# Designing a nanobody against flagellar protein FliS

Target, FliS from Planctomycetota: MSQLGIYRKQSLSGGWTRIEMLVQIYDRAIASLDICCDALANGDNSLFSRHLIISQKAIVALHAGLKPEEDEVAYNVARLLHFVVVSIGEGRFADASRILKQLRSGFAAIIEEANQLEREGKIPAMASHDSYQSTA

Starting nanobody, numbered sequentially along the chain: QVQLVESGGGLVQPGGSLRLSCAASGSILIFSSVGWYRQAPGEQRESVASMRLDGDANYADSVKGRFTISRDNAKNTVALQMNSLKPEDTAVYYCHASVNFRGIKGEYWGQGTQVTVSS

Predicted starting complex, target first:
């Protein structure tokens, strides 16, 4: 099972560990899109094709982990990921990478707080209203 | 770590204007709401203006028509244009942002900036 498949399954349960893993998936997509840009500039079609696939799989995983009907941020992220996919299809890899970097920076800013809540008893009253496991 | 830093406060005469600015340390695209609160001495902190991700803005009745909230997603800033200021607007103004995403709930506050309206 790929790292992406495992992460998608875990993202349904709590969110906090998912934010750290989410940022890692953004980093993989960004890195592969940047490699696509370099590979095109160097005429390396094999490297380009390989990293195009890696970036697309990462973006699919990011999108599949969202429930846009359940929260406004998820809806906005889903719309931005759709624009990223369109940009890639049009060969605009730098534009796609820039949008992913913006999203990554937002989620990275809360990652330490999310990790701290998980370490402190991730299930308790502190993660009170929406974050209780299934009841969250 | 999310950091919000306000600027633009100060002393102004009644009828004057000020523009507050709030710089975020990361992208504001992940916040479900951004906005401004204020607190005068001895009073509870109250919402002044807020803006959701879709651009829908809400204002306290006492500031409608005089204050305008805006955001710049590329610069990760939130601004409050305050016109026709009154002595009653004197308070510490706080930048505020909230996240509600996949079970993560958080509220983030700036340190506040003093606005004083007096002759």
């Amino acid at each position: 099972m790929s790292q992406l498949g495992i992460y998608r399954k875990q993202s349904l349960s709590g969110g906090w560990t998912r934010i750290e893993m989410l940022v890692q998936i953004y980093d993989r997509a960004i890195a592969s899109l940047d490699i696509c840009c370099d590979a095109l500039a160097n005429g390396d079609n094999s490297l380009f094709s390989r990293h195009l696939i890696i970036s697309q799989k990462a973006i699919v995983a990011l999108h599949a982990g969202l429930k846009p009907e359940e929260d406004e941020v998820a809806y906005n992220v889903a719309r931005l990921l759709h624009f990223v996919v369109v940009s890639i299809g049009e060969g605009r890899f730098a534009d796609a990478s820039r949008i992913l970097k913006q999203l990554r920076s937002g989620f990275a800013a809360i990652i330490e707080e999310a990790n701290q809540l998980e370490r402190e008893g991730k299930i308790p009253a502190m993660a009170s209203h929406d974050s209780y496991q299934s009841t969250a | 770590q999310v950091q919000l830093v306000e600027s633009g406060g100060g002393l102004v005469q009644p009828g004057g204007s000020l523009r507050l600015s709030c710089a975020a340390s990361g992208s504001i695209l992940i916040f479900s709401s951004v906005g401004w609160y204020r607190q005068a001495p001895g009073e509870q902190r109250e919402s002044v203006a807020s803006m959701r991700l879709d651009g829908d803005a809400n204002y306290a009745d006492s500031v409608k028509g005089r204050f305008t909230i805006s955001r710049d997603n590329a610069k990760n800033t939130v601004a409050l244009q305050m016109n026709s200021l009154k002595p009653e607007d004197t308070a510490v103004y706080y930048c505020h942002a909230s996240v509600n995403f996949r079970g993560i709930k958080g509220e983030y506050w700036g340190q506040g900036t003093q606005v004083t309206v007096s002759s």

All structures and binding effects described here are computed, and none has been measured.

## The three binding loops

Problem: True or false: in round 1, the binder replacement F31L changes predicted binding very little compared with the starting design.

Solution: False; predicted binding improves. In CDR1, F31 only grazes target V73, whereas L31 rests against the target's helical residues G106, F107 and I110. The pose shifts, and binder V2 lets go of target A109. A smaller, branched side chain probably fits this nonpolar patch better than a rigid ring. The variant becomes the parent, the design that receives the next replacements.

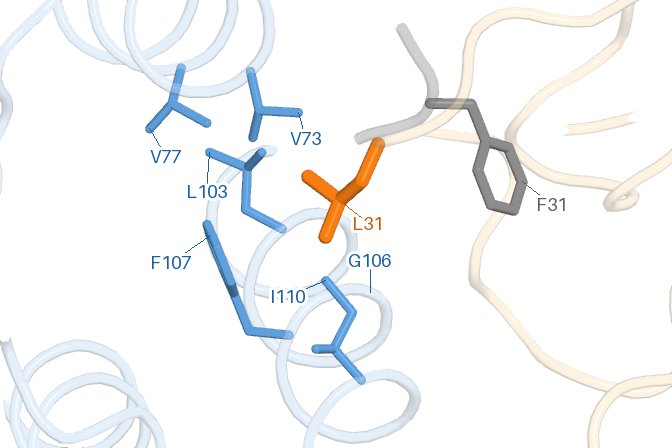
F31L beside target V73, G106, F107 and I110, with the old side chain in gray, the new one in orange and target residues in blue. Throughout, dashed lines are the polar contacts of just the one model drawn; some don't hold up in repeat predictions, and the text doesn't count them.

Problem: I only have budget for variants predicted to improve binding. Does L53R/R102L, in round 2, qualify?

Solution: It doesn't; predicted binding drops sharply, and the parent stays. In the parent, CDR2 residue L53 lies against target E72, V73 and N76, while CDR3 residue R102 skims target G65 and D71. The variant cannot be placed reliably on FliS, so its contacts offer no explanation, and neither replacement can be blamed alone.

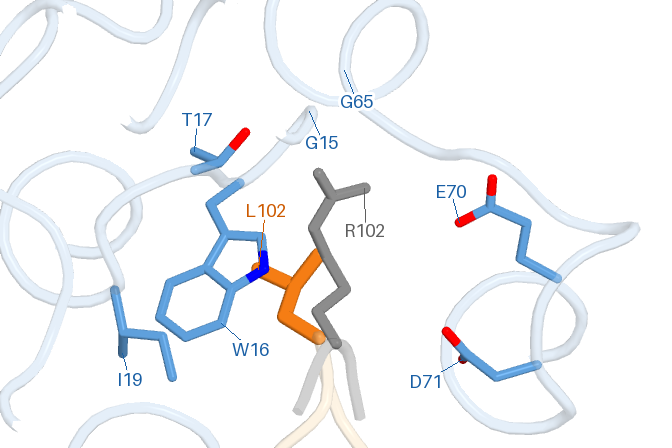
R102L, with the variant laid onto the parent's pose, near target W16, I19, G65 and D71.

Problem: The claim for round 3 is that S33I/R102D is a better predicted binder than the parent. Agree or disagree?

Solution: Agree, it is predicted to bind better, and both replacements are carried forward. Binder position 33 in CDR1 brushes target E72 before and after. Binder D102 trades arginine's faint contacts for a salt bridge with target R18 and a backbone hydrogen bond to target D71. Placing a negative charge near R18 is the likely benefit, although this round does not separate the two replacements.

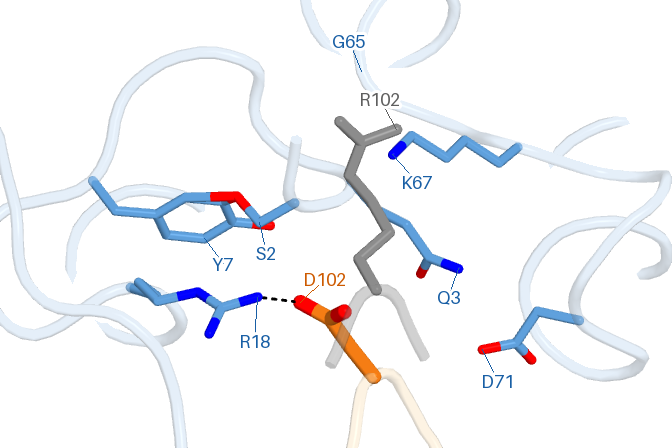
R102D among target Q3, R18, G65 and D71.

## CDR3 and the target surfaces around I110 and V73

Problem: True or false: in round 4, V99I changes predicted binding very little compared with the parent.

Solution: True. The slightly larger CDR3 side chain turns a marginal touch on target I110 into real packing, but binder I28 loses its own contact with I110. One contact may simply substitute for the other. The parent keeps V99.

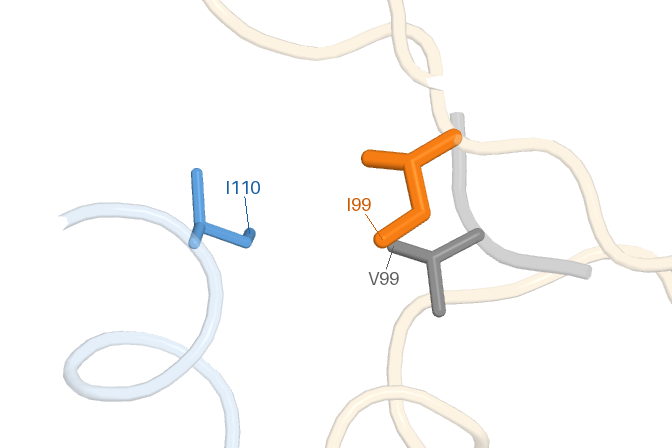
V99I next to target I110.

Problem: My budget covers only predicted improvements. Does F101V/D102E, in round 5, qualify?

Solution: It doesn't; computed binding falls a long way, and both replacements are dropped. Binder F101 sits against target I19, V73 and F107, and the shorter valine no longer reaches I19. Binder E102 preserves the salt bridge with target R18 but loses the backbone hydrogen bond to target D71. Either loss could matter, and keeping the charge pair is evidently not enough.

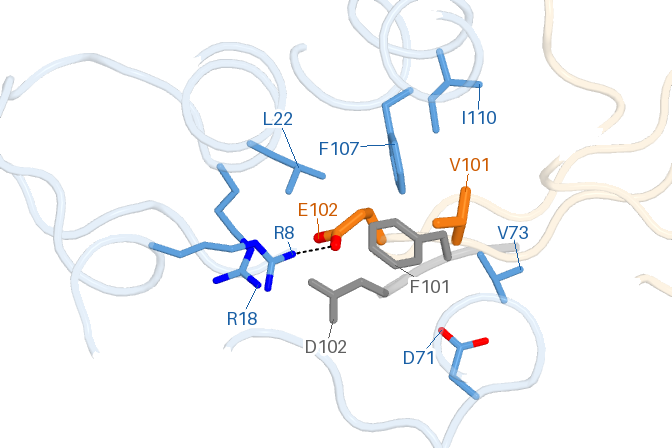
F101V/D102E with target R18, D71, V73 and F107.

Problem: Round 6 claims that L53F binds better than the parent in the model. Agree or disagree?

Solution: Disagree; it is predicted to bind worse, so L53 stays. At this CDR2 position, phenylalanine meets the same target residues as leucine: E72, V73 and N76. However, the pose moves, with binder F101 gaining target L66 and binder I104 losing target A114. Making room for the ring may disturb the fit elsewhere.

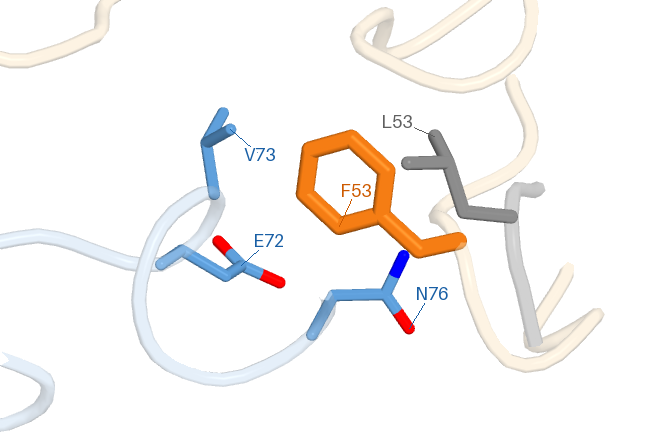
L53F against target E72, V73 and N76.

Problem: True or false: I104L/Y108I, in round 7, leaves predicted binding close to the parent's.

Solution: False; predicted binding deteriorates greatly, and the variant is set aside. In CDR3, I104 contacts target I19 and A114, while L104 meets target Y7 and I110 in a shifted pose. Binder Y108 lightly touches target E113, but I108 finds no lasting partner. Binder I30 also loses target L103. Isoleucine and leucine differ only in branching, so shape may matter at 104, though removing the tyrosine could also be responsible.

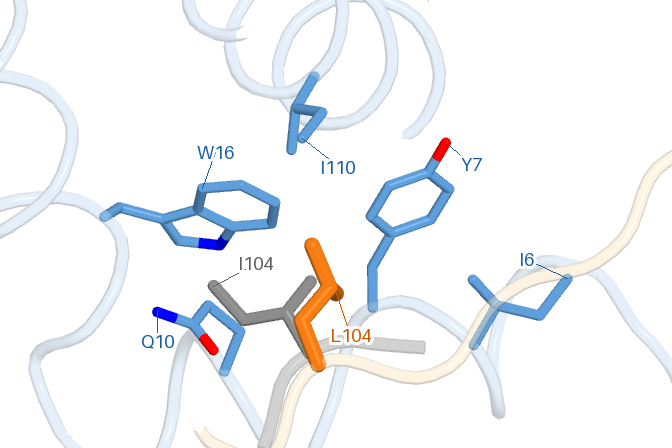
I104L, with the old binder laid onto the new pose, near target Y7, W16 and I110.

Problem: I can pay only for variants expected to bind better. Does I30N/G103Y, in round 8, make the cut?

Solution: It doesn't; expected binding goes down, and the parent is unchanged. In CDR3, Y103 packs against target L4, L117 and I123, where glycine hardly reached I123. In CDR1, N30 keeps target L80 and adds a backbone hydrogen bond to target N76, but gives up isoleucine's contacts with target Q102 and L103. Binder I28 loses target I110 as well. The lost CDR1 packing may outweigh what the tyrosine adds.

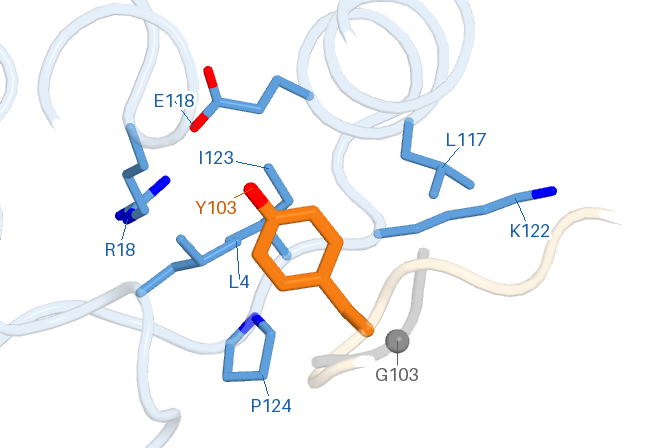
G103Y with target L4, L117 and I123.

## The CDR3 tip and CDR1

Problem: The claim in round 9 is that F101L improves on the parent's predicted binding. Agree or disagree?

Solution: Disagree; it is predicted to bind far worse, so F101 is retained. Like valine earlier, leucine holds on to target V73 and F107 but misses I19. This time the replacement is isolated, which suggests that being hydrophobic is insufficient here and that the site favors the reach and flat face of the ring.

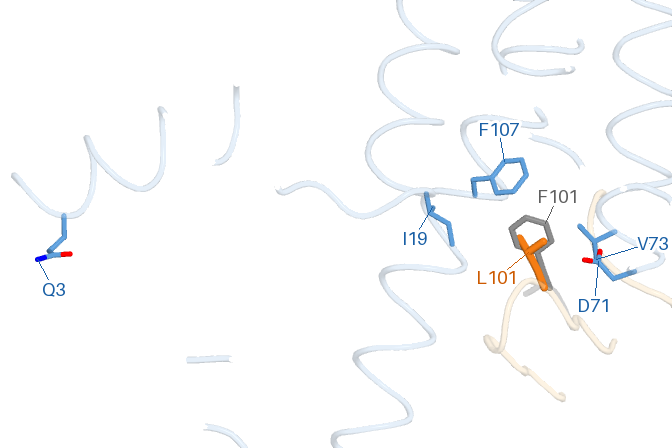
F101L beside target I19, V73 and F107.

Problem: True or false: in round 10, D102G makes little difference to modelled binding.

Solution: False; modelled binding weakens, and the parent keeps D102. Glycine forfeits both the salt bridge with target R18 and the backbone hydrogen bond to target D71, leaving only a faint touch on D71. It may also make the loop floppier. This supports a contribution from the aspartate itself.

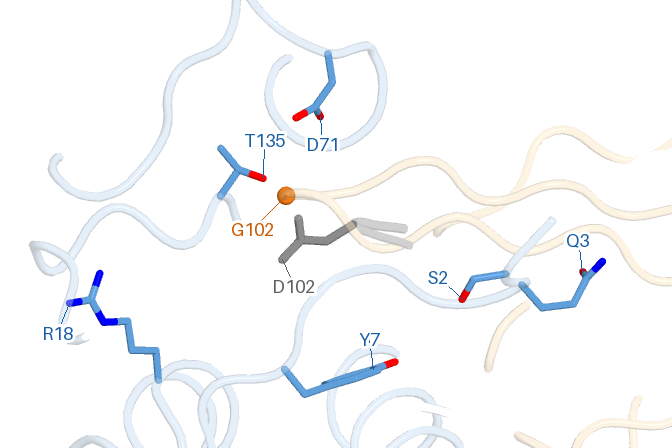
D102G near target Q3, R18 and D71.

Problem: With funds only for predicted gains, should I choose L31F/D102R in round 11?

Solution: No; predicted binding goes down steeply, and the parent stands. Both replacements restore starting residues. Binder F31 leaves target G106 and F107 for a glancing contact with target V73, and binder R102 puts a positive charge near target R18, where the salt bridge was. The pose shifts, and binder I30 loses target Q102 and L103. Poorer packing and charge repulsion plausibly both contribute.

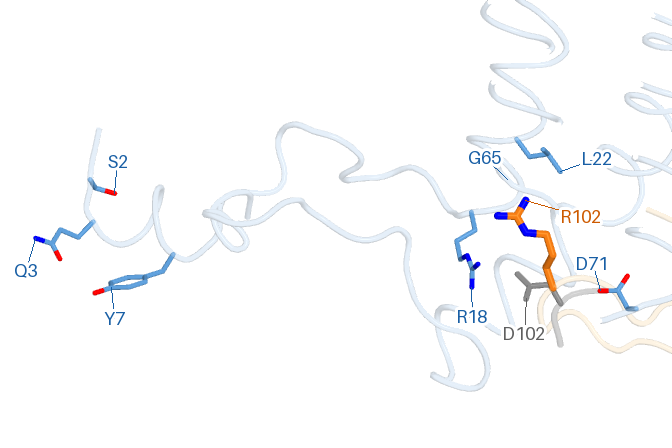
D102R among target R18, G65 and D71.

Problem: Round 12 claims that I33H/F101K is a stronger predicted binder than the parent. Agree or disagree?

Solution: Disagree; it is computed to bind much worse and is discarded. The nanobody adopts a different pose, in which H33 lies against target N42, whereas I33 brushed target E72. Binder K101 has no stable contact in place of phenylalanine's packing on target I19, V73 and F107. Burying a charge in that nonpolar site would probably be costly, though the histidine's share is unknown.

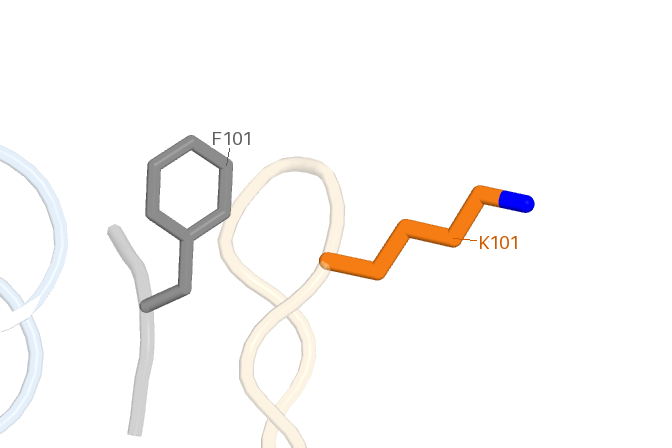
F101K, with the old binder laid onto the new pose and no target residue close enough to draw.

## CDR2, the CDR3 flank and CDR1

Problem: True or false: A57T/G106L, in round 13, changes predicted binding very little.

Solution: False; predicted binding improves, and this variant becomes the parent. Binder position 57 in CDR2 makes no persistent contact as alanine or threonine. In CDR3, binder G106 also lacks a partner, but L106 settles against target I110 and E113. Binder R52 gains packing on target E72, and binder L53 a backbone hydrogen bond to it. Leucine's added nonpolar surface is the likelier cause, but it is not tested alone.

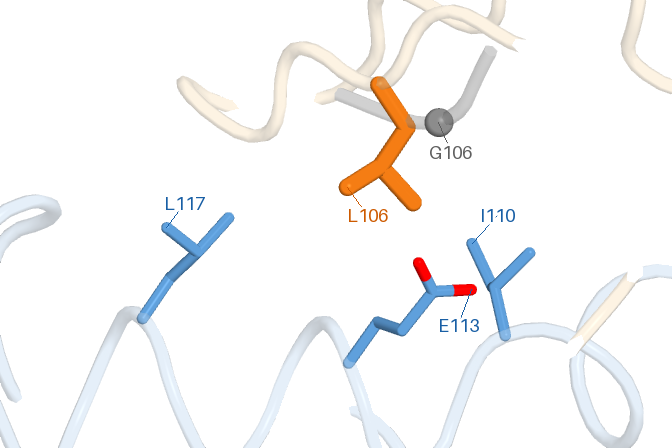
Binder G106L beside target I110, E113 and L117.

Problem: Only variants with better computed binding fit my budget. Does L31M/R52I, in round 14, qualify?

Solution: It doesn't; computed binding declines heavily, and neither replacement is kept. Binder M31 touches target G106 and F107, as leucine does. In CDR2, I52 still contacts target E72 but cannot form arginine's salt bridge. The backbone hydrogen bonds from binder L53 and D102 also disappear. The missing charge pair is a reasonable suspect, although methionine may fit less well too.

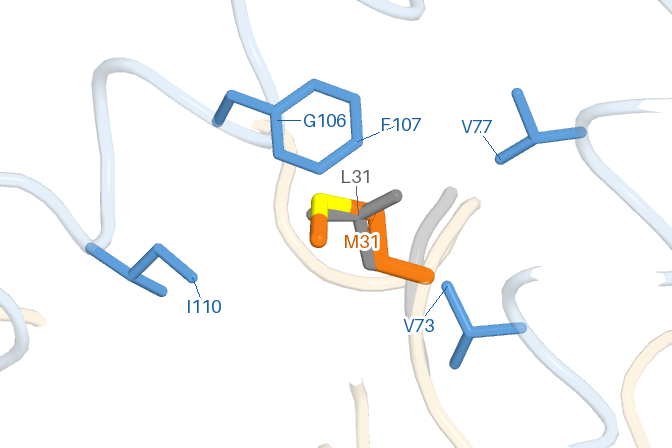
L31M with target V73, G106, F107 and I110.

Problem: The claim for round 15 is that D56S/E107D is predicted to bind better than the parent. Agree or disagree?

Solution: Disagree; the prediction is about equal, so the parent remains. Neither binder position 56 in CDR2 nor 107 in CDR3 engages FliS consistently, before or after. That probably explains why removing one charge and shortening another acidic side chain matters so little.

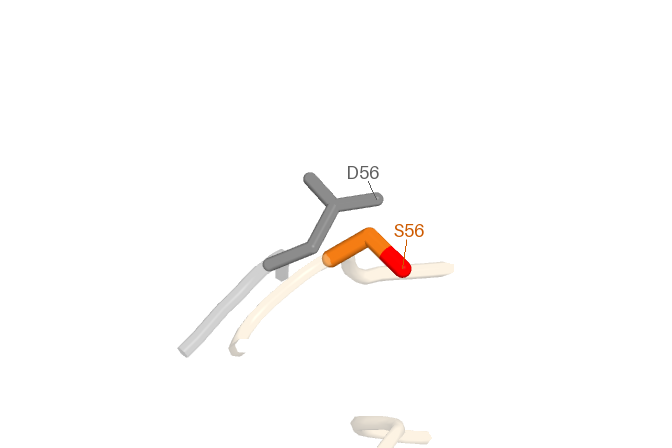
D56S, with no target residue near enough to be drawn.

Problem: True or false: in round 16, L31S hardly alters predicted binding relative to the parent.

Solution: False; predicted binding deteriorates severely, and L31 stays. Leucine's packing against target G106 and F107 gives way to slight contacts with target V73 and G106, and binder I28 loses target A109. Serine seems too small and polar for this patch, while phenylalanine seems too bulky or rigid.

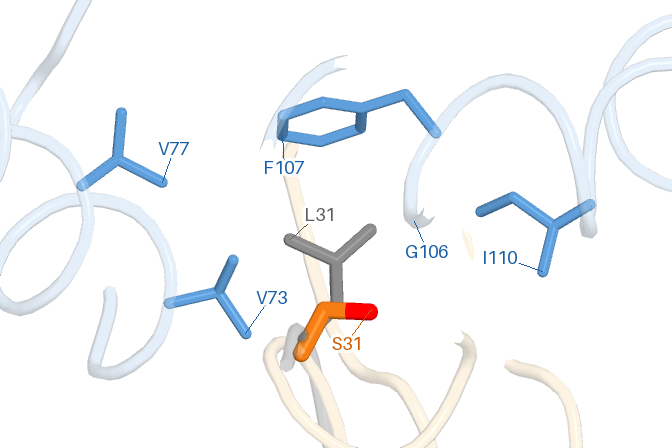
L31S near target V73, G106 and F107.

## The whole interface

The best design overall comes from round 13 and carries F31L/S33I/A57T/R102D/G106L. It is predicted to bind far better than the start, with moderate confidence in the modelled interface.

Final nanobody: QVQLVESGGGLVQPGGSLRLSCAASGSILILSIVGWYRQAPGEQRESVASMRLDGDTNYADSVKGRFTISRDNAKNTVALQMNSLKPEDTAVYYCHASVNFDGIKLEYWGQGTQVTVSS

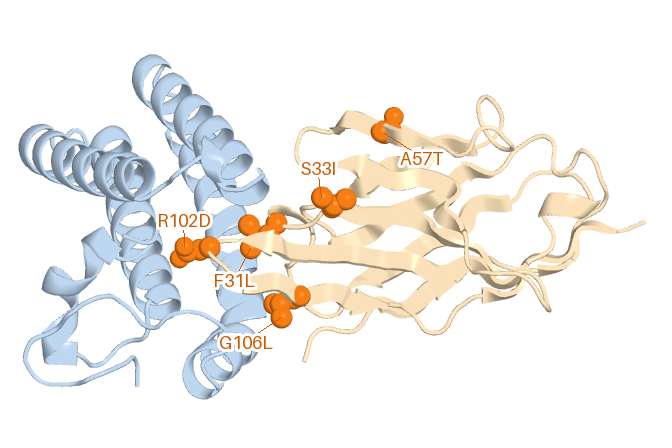
The whole final complex, with FliS in pale blue, the binder in pale orange and the side chains that differ from the start as orange spheres.

The predictions favor well-fitted hydrophobic side chains against the FliS helices. The clearest cases, each tested alone, are binder L31 on target G106 and F107, binder L53 on target E72, V73 and N76, and binder F101 on target V73 and F107. Binder I30, I104 and L106 extend this packing, though their support comes from paired replacements.

Around that core, the predictions favor arginine at binder 52, paired with target E72, and aspartate at binder 102. The aspartate bridges to target R18 in earlier models, but the final model shows hydrogen bonds to target Q3 and D71, so its exact partner is less certain.

They disfavor a ring or a small polar residue at binder 31, a bulkier residue at 53, loss of the ring at 101, and glycine or a positive charge at 102.